Target, a bacterial RidA family protein: MPASPFPHIYNTDQAPKAIGPYSQAAAAGDLLFISGQLPIDPQTGEFASGGIEERSRQCLNNVTAIAQAAETDLSRAVKVNIYLTDMGNFERVNRVYAEYFAGEPPARLAIQVAGLPKNADIEIEAVISL

Starting binder, a nanobody: QVQLQESGGGLVQAGGSLRLSCAASERTDDIYIVGWFRQAPGREREFLAQIMVAVGFPYYAESVKDRTTISRDNAKNTVYLEMNNLNADDTGIYFCAARLRGQSRSRLKFAYWGQGTQVTVSS

This is the structural model for those sequences.
Amino acid sequence: MPASPFPHIYNTDQAPKAIGPYSQAAAAGDLLFISGQLPIDPQTGEFASGGIEERSRQCLNNVTAIAQAAETDLSRAVKVNIYLTDMGNFERVNRVYAEYFAGEPPARLAIQVAGLPKNADIEIEAVISL
Amino acid sequence: QVQLQESGGGLVQAGGSLRLSCAASERTDDIYIVGWFRQAPGREREFLAQIMVAVGFPYYAESVKDRTTISRDNAKNTVYLEMNNLNADDTGIYFCAARLRGQSRSRLKFAYWGQGTQVTVSS
Repeated sequence: MPASPFPHIYNTDQAPKAIGPYSQAAAAGDLLFISGQLPIDPQTGEFASGGIEERSRQCLNNVTAIAQAAETDLSRAVKVNIYLTDMGNFERVNRVYAEYFAGEPPARLAIQVAGLPKNADIEIEAVISL
Repeated sequence: QVQLQESGGGLVQAGGSLRLSCAASERTDDIYIVGWFRQAPGREREFLAQIMVAVGFPYYAESVKDRTTISRDNAKNTVYLEMNNLNADDTGIYFCAARLRGQSRSRLKFAYWGQGTQVTVSS
């Protein structure tokens, strides 16, 4: 335990593998920082089909899988950032989001950005207490 | 208070399948995650799968993910574990456990456990 590397790195095959110079998640102290999740299905490597609702679920499922690999979950989320290419989608995203954060939700940011990797229409990142 | 009861264990032929049930005695709105574990004789308890009850999102141990399905029926307050292609190494006591929503790491541990159900795989 005392010789663990800093930051502690977490990985799971139940979320998309890192395809560049980043980790799925890294922890320091009691905080887990989860890399932004694109709406990629880790089994197919493709974006979740359907509308923004399905892609929102995929992002949140990917965040959840990474949290679970670190033996924590979304009920301990501290901050969630939502990045959209079209803020007109916000209400639809928000309805899905509410299913994952019932109770006392974390702090949140939701903004429109000029673009996201792989031309995604949504990306979600999270900071979660261990 | 949450009480969990496993059922569906017993003798199974090698190559066969099991379907276990975990019924909760209370409403599931305080239950965040239900997990399944097993313990073979002389071995440590092994995580198999868990499900985030509200949204139905499953998470599986690597060793069993290709032959295991976890699901839930919120109307019956019940979580199911199905596992196929059983072999003798799958013999053991299978436990379900519940994690409640919490703000501390101790609350993230599985606090409520069933009594377990024996699964014995014969050749």

The site took in the target's helical residues N61, T64, A65, Q68, A69, E99 and Y100, along with loops at T12 to Q14, E71 to R76 and near A102. Initially, the binder's CDR2 lay against the helices, while CDR1 and CDR3 met the loops around target D73. Numbering is sequential along each chain, with no antibody scheme, and every replacement was in the binder. All structures and binding changes were computed, with nothing measured in the lab.

Once Y32L/R99A/S104I was introduced in the first trial, the predicted interaction weakened sharply. In CDR1, Y32 had rested on target D73 and S75 and hydrogen-bonded to the latter's backbone. In CDR3, R99 had formed a salt bridge with target D73, while S104 grazed target R76. The variant could not be placed reliably, perhaps because the new nonpolar side chains offered this polar loop little.

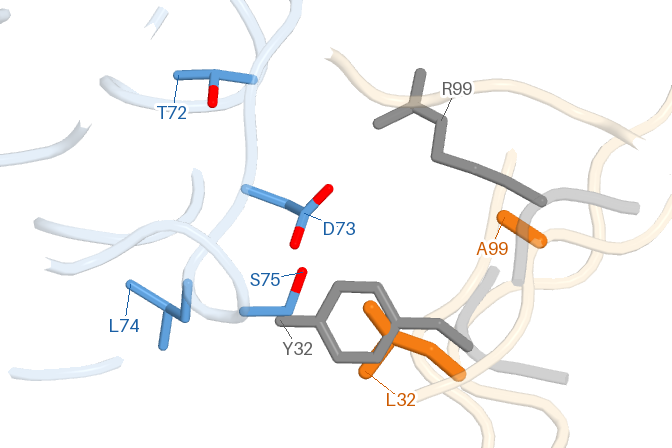
Binder Y32L/R99A near target D73, L74 and S75, with old side chains gray, new ones orange and target residues blue. Here and below, any dashes link polar atoms that lie close in one sampled model; the discussion ignores those that don't recur across predictions.

With the starting design still the baseline, Y32I/Y59N/L108Q left predicted affinity about the same. I32 kept only target D73, N59 in CDR2 gave up target Q14 and scarcely reached Q68, and Q108 in CDR3 lost the leucine's contacts with target T72 and R76. New backbone hydrogen bonds from binder G102 to target S75 and R76 may have compensated. The baseline was retained.

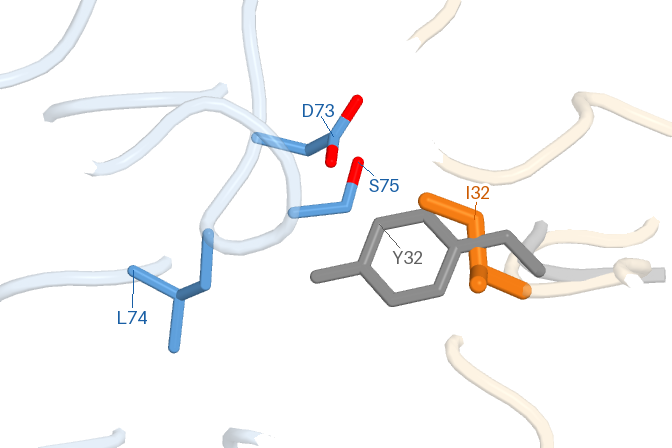
Binder Y32I beside target D73, L74 and S75.

The model indicated that V55P/L108N weakened the interface. V55 in CDR2 had nestled against target E99 and Y100, and L108 against target T72 and R76. No dependable pose emerged. Since L108 had been dispensable in the previous trial, proline's constraint on the CDR2 backbone was the likelier cause.

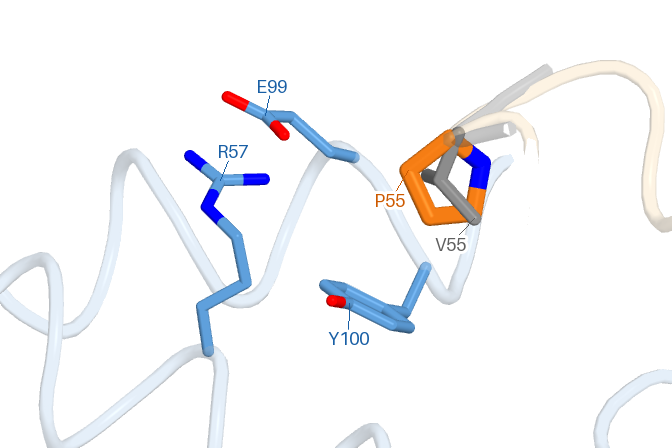
Binder V55P with target R57, E99 and Y100.

For this binder, V55E/G102Q was predicted to hinder binding severely. The glutamate put a negative charge where valine had met target E99, inviting repulsion. Binder G102 had no consistent contact, but glutamine could have restricted the shape of CDR3. With the pose uncertain, neither explanation could be checked.

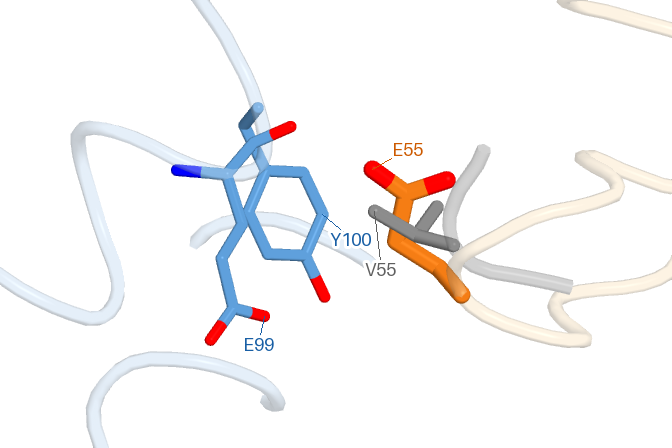
Binder V55E next to target E99 and Y100.

The computed binding change for F57R/Y59S/R99F was a large decrease. In CDR2, F57 had covered target N61, T64 and A65, and Y59 had lain against target Q14 and Q68. Both rings went, along with the charge that paired binder R99 with target D73. These combined losses may explain why no convincing complex formed.

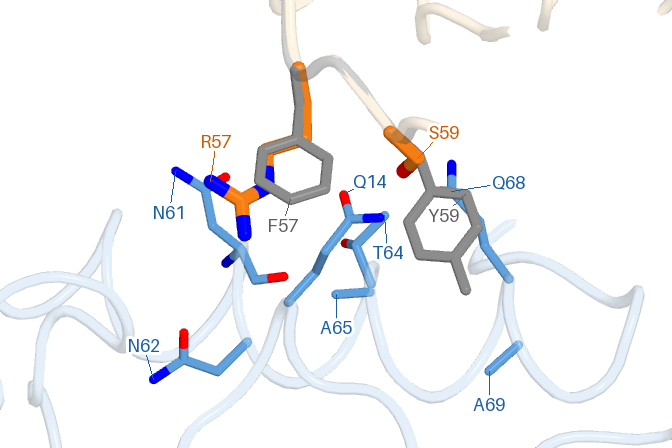
Binder F57R/Y59S, laid onto the earlier design's pose, near target Q14, N61, T64, A65 and Q68.

Once F57L/R107K was introduced, the modelled interaction strengthened. The smaller L57 kept target N61 and T64 but released A65. In CDR3, K107 reached target L130, where arginine had found no regular partner, and binder Q50 gained a hydrogen bond to target Q68. Neither replacement could be credited alone, and both entered the new baseline.

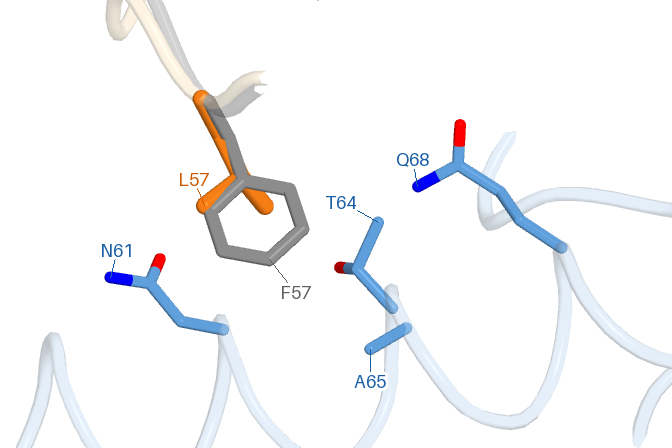
Binder F57L against target N61, T64, A65 and Q68.

Relative to that baseline, L57F/L108K/K109R lowered predicted affinity and was not kept. The restored ring touched target N61, T64, A65 and Q68, although binder Y59 lost target A65. CDR3 positions 108 and 109 lacked stable contacts both before and after. The contacts did not clearly explain the decline.

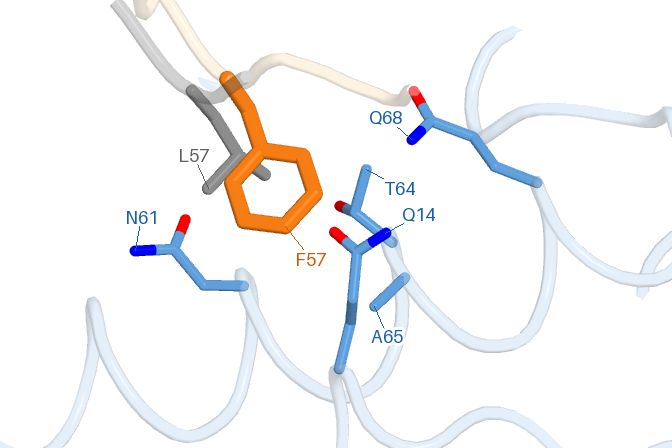
Binder L57F with target Q14, N61, T64, A65 and Q68.

In the model, I33L/L57F/K109L strengthened the interface. L33 in CDR1 stayed on target D73, F57 regained target A65, and L109 brushed target E71 to D73 and R76, where lysine had made no lasting contact. Binder Y32 gained hydrogen bonds to target D73 and the target Y100 backbone, while binder R99 lost its salt bridge. Because L57F also appeared in the preceding trial, the ring alone probably did not account for the gain. All three replacements joined K107 in the baseline.

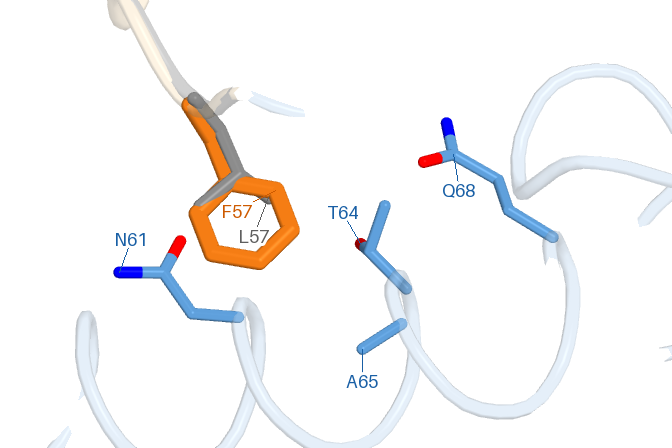
Binder L57F over target N61, T64, A65 and Q68.

For this binder, F57M/Y59N/K107Y was expected to hinder binding greatly. Baseline Y59 spanned target Q14, A65, Q68 and A69, beside F57 on the same helix, and K107 now leaned on target R76. The variant had no trustworthy pose. Y59N had been tolerated earlier with F57 present, so losing both rings may have mattered, as may the bulky Y107.

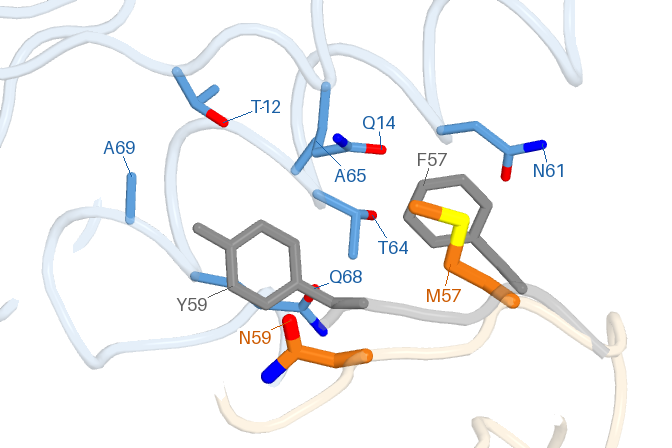
Binder F57M/Y59N facing target Q14, N61, T64, A65, Q68 and A69.

For S104A/L109R, the calculated change was a decrease in binding. A104 skimmed target S75 and R76, little different from serine. R109 exchanged leucine's light touches for hydrogen bonds to target Q68 and the target E71 backbone. Binder R99 recovered its salt bridge, but binder Y32 lost its hydrogen bond to target D73. Extra polar contacts thus did not guarantee improvement.

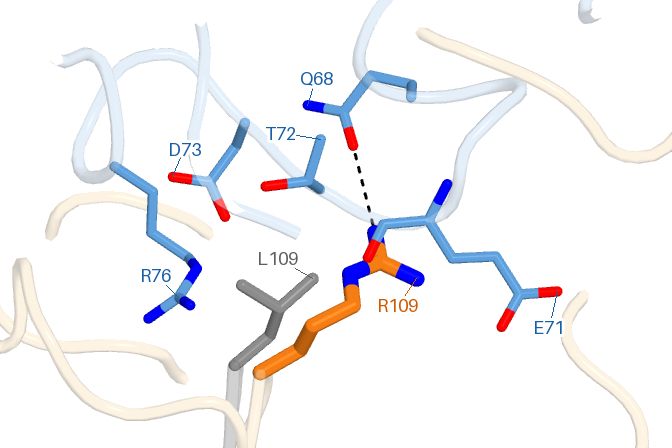
Binder L109R among target Q68, E71, T72, D73 and R76.

Once R99K/R101K was introduced in CDR3, the predicted interaction weakened. K99 formed a salt bridge with target D73 in place of arginine's hydrogen bond to target S75, and K101 largely withdrew from target A102. Binder Y32 lost its bonds to target D73 and Y100, gaining one to the target L74 backbone. Preserving charge apparently did not preserve the fit.

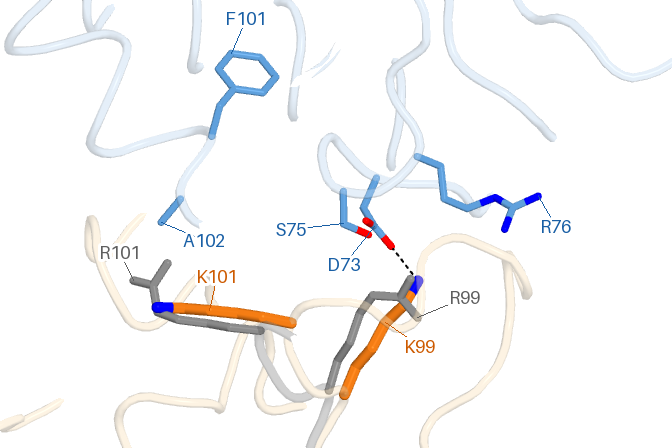
Binder R99K/R101K near target D73, S75, R76 and A102.

Against the same baseline, F57L/P58N lowered predicted affinity steeply. F57 had sat on the target's N61 to A65 stretch, while binder P58 only grazed target Q14. The variant's placement was unresolved. Leucine had been accommodated at 57 before, which suggested that proline helped hold CDR2 in shape.

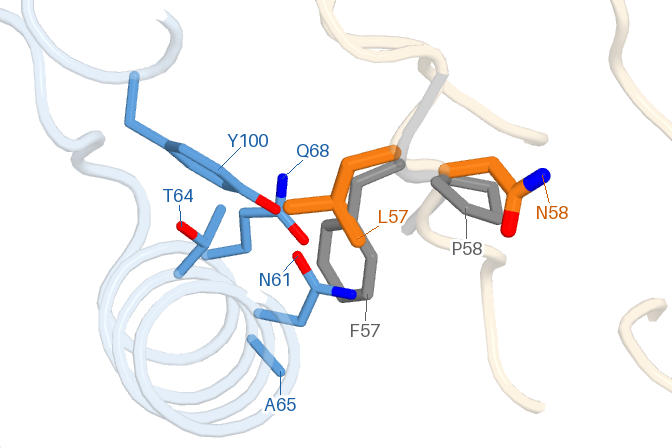
Binder F57L/P58N with target N61, T64, A65, Q68 and Y100.

According to the model, Y59L/K107E weakened the interface substantially. L59 kept target Q14, A65 and Q68, trading A69 for T64. E107 made a backbone hydrogen bond to target R76 in place of lysine's packing, but no salt bridge. Binder Q50, F57 and S106 lost contacts with target Q68, A65 and R76 respectively, suggesting that the disturbance spread.

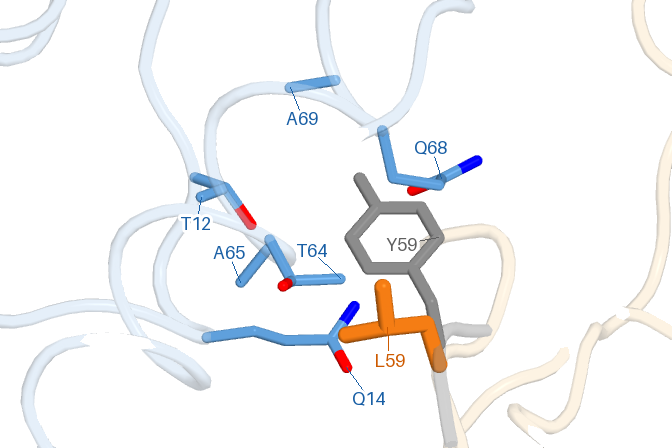
Binder Y59L beside target Q14, T64, A65, Q68 and A69.

For this binder, A54S/V55T/R99K was predicted to hinder binding. In CDR2, S54 turned a faint contact into a hydrogen bond with the target E99 backbone, and T55 kept valine's partners, target E99 and Y100. K99 bonded to both target D73 and S75. Yet binder M52 left target T64, and binder Y32 again lost its hydrogen bond to target D73, perhaps through competition with the lysine.

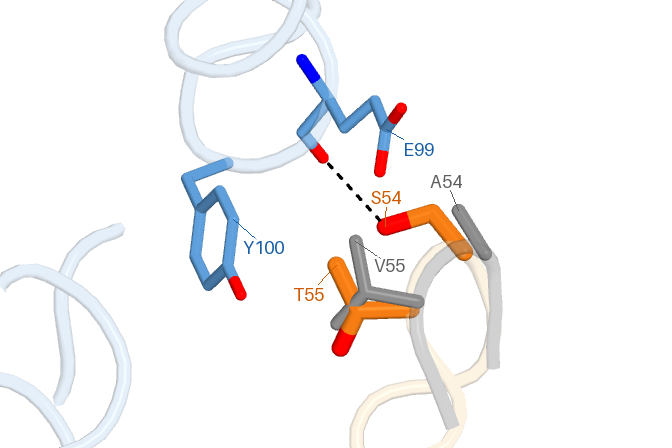
Binder A54S/V55T alongside target E99 and Y100.

The computed effect of L33A/F57Y/Y59L was a large drop in binding. The short A33 no longer held target D73, Y57 lost target A65, and L59 retained only target Q68. The pose shifted, and binder Y32 lost its hydrogen bonds to target D73, S75 and Y100. The return of binder R99's salt bridge apparently could not offset this.

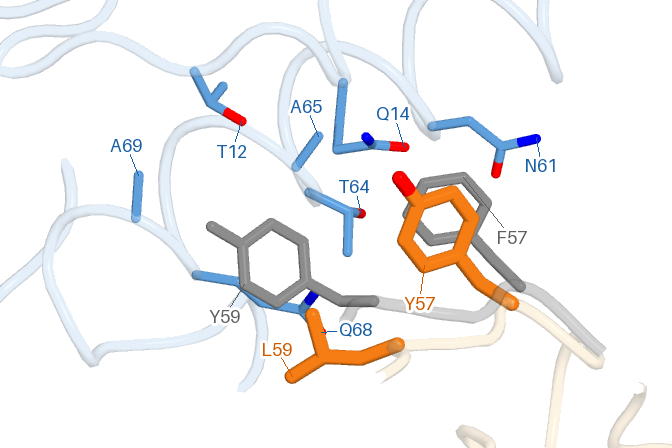
Binder F57Y/Y59L near target Q14, N61, T64, A65, Q68 and A69.

The best design came from the eighth trial and differed from the start by I33L/R107K/K109L. Its predicted binding was far better, though confidence in the interface was only moderate.

Final sequence: QVQLQESGGGLVQAGGSLRLSCAASERTDDIYLVGWFRQAPGREREFLAQIMVAVGFPYYAESVKDRTTISRDNAKNTVYLEMNNLNADDTGIYFCAARLRGQSRSKLLFAYWGQGTQVTVSS

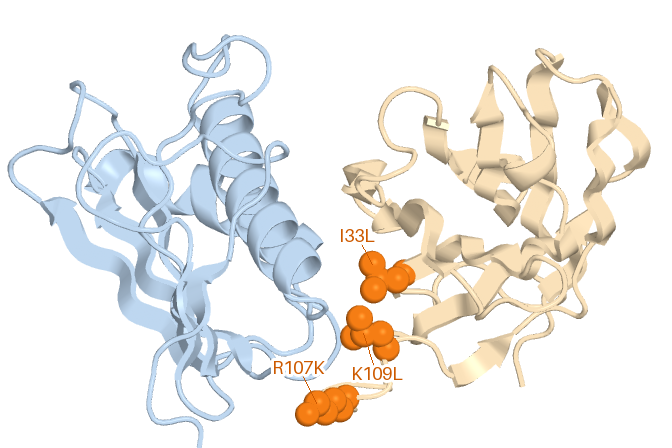
The whole final complex, with the target pale blue, the binder pale orange and side chains differing from the start as orange spheres.

Since replacements always came in groups, the lessons for single positions remained inferences. Along the target's helices, the predictions favored hydrophobic side chains in CDR2: phenylalanine or leucine at 57 over target N61 and T64, tyrosine at 59 across target Q14, A65, Q68 and A69, and valine at 55 against target E99 and Y100, with binder P58 retained. At the target's D73 to R76 loop, they favored a hydrogen-bonding tyrosine at binder 32, a large aliphatic residue at 33, arginines at 99 and 101, lysine at 107 and leucine at 109. They argued against proline or glutamate at 55, arginine at 109, replacing 57 and 59 together, and gaining a salt bridge to target D73 at the expense of binder Y32's hydrogen bond.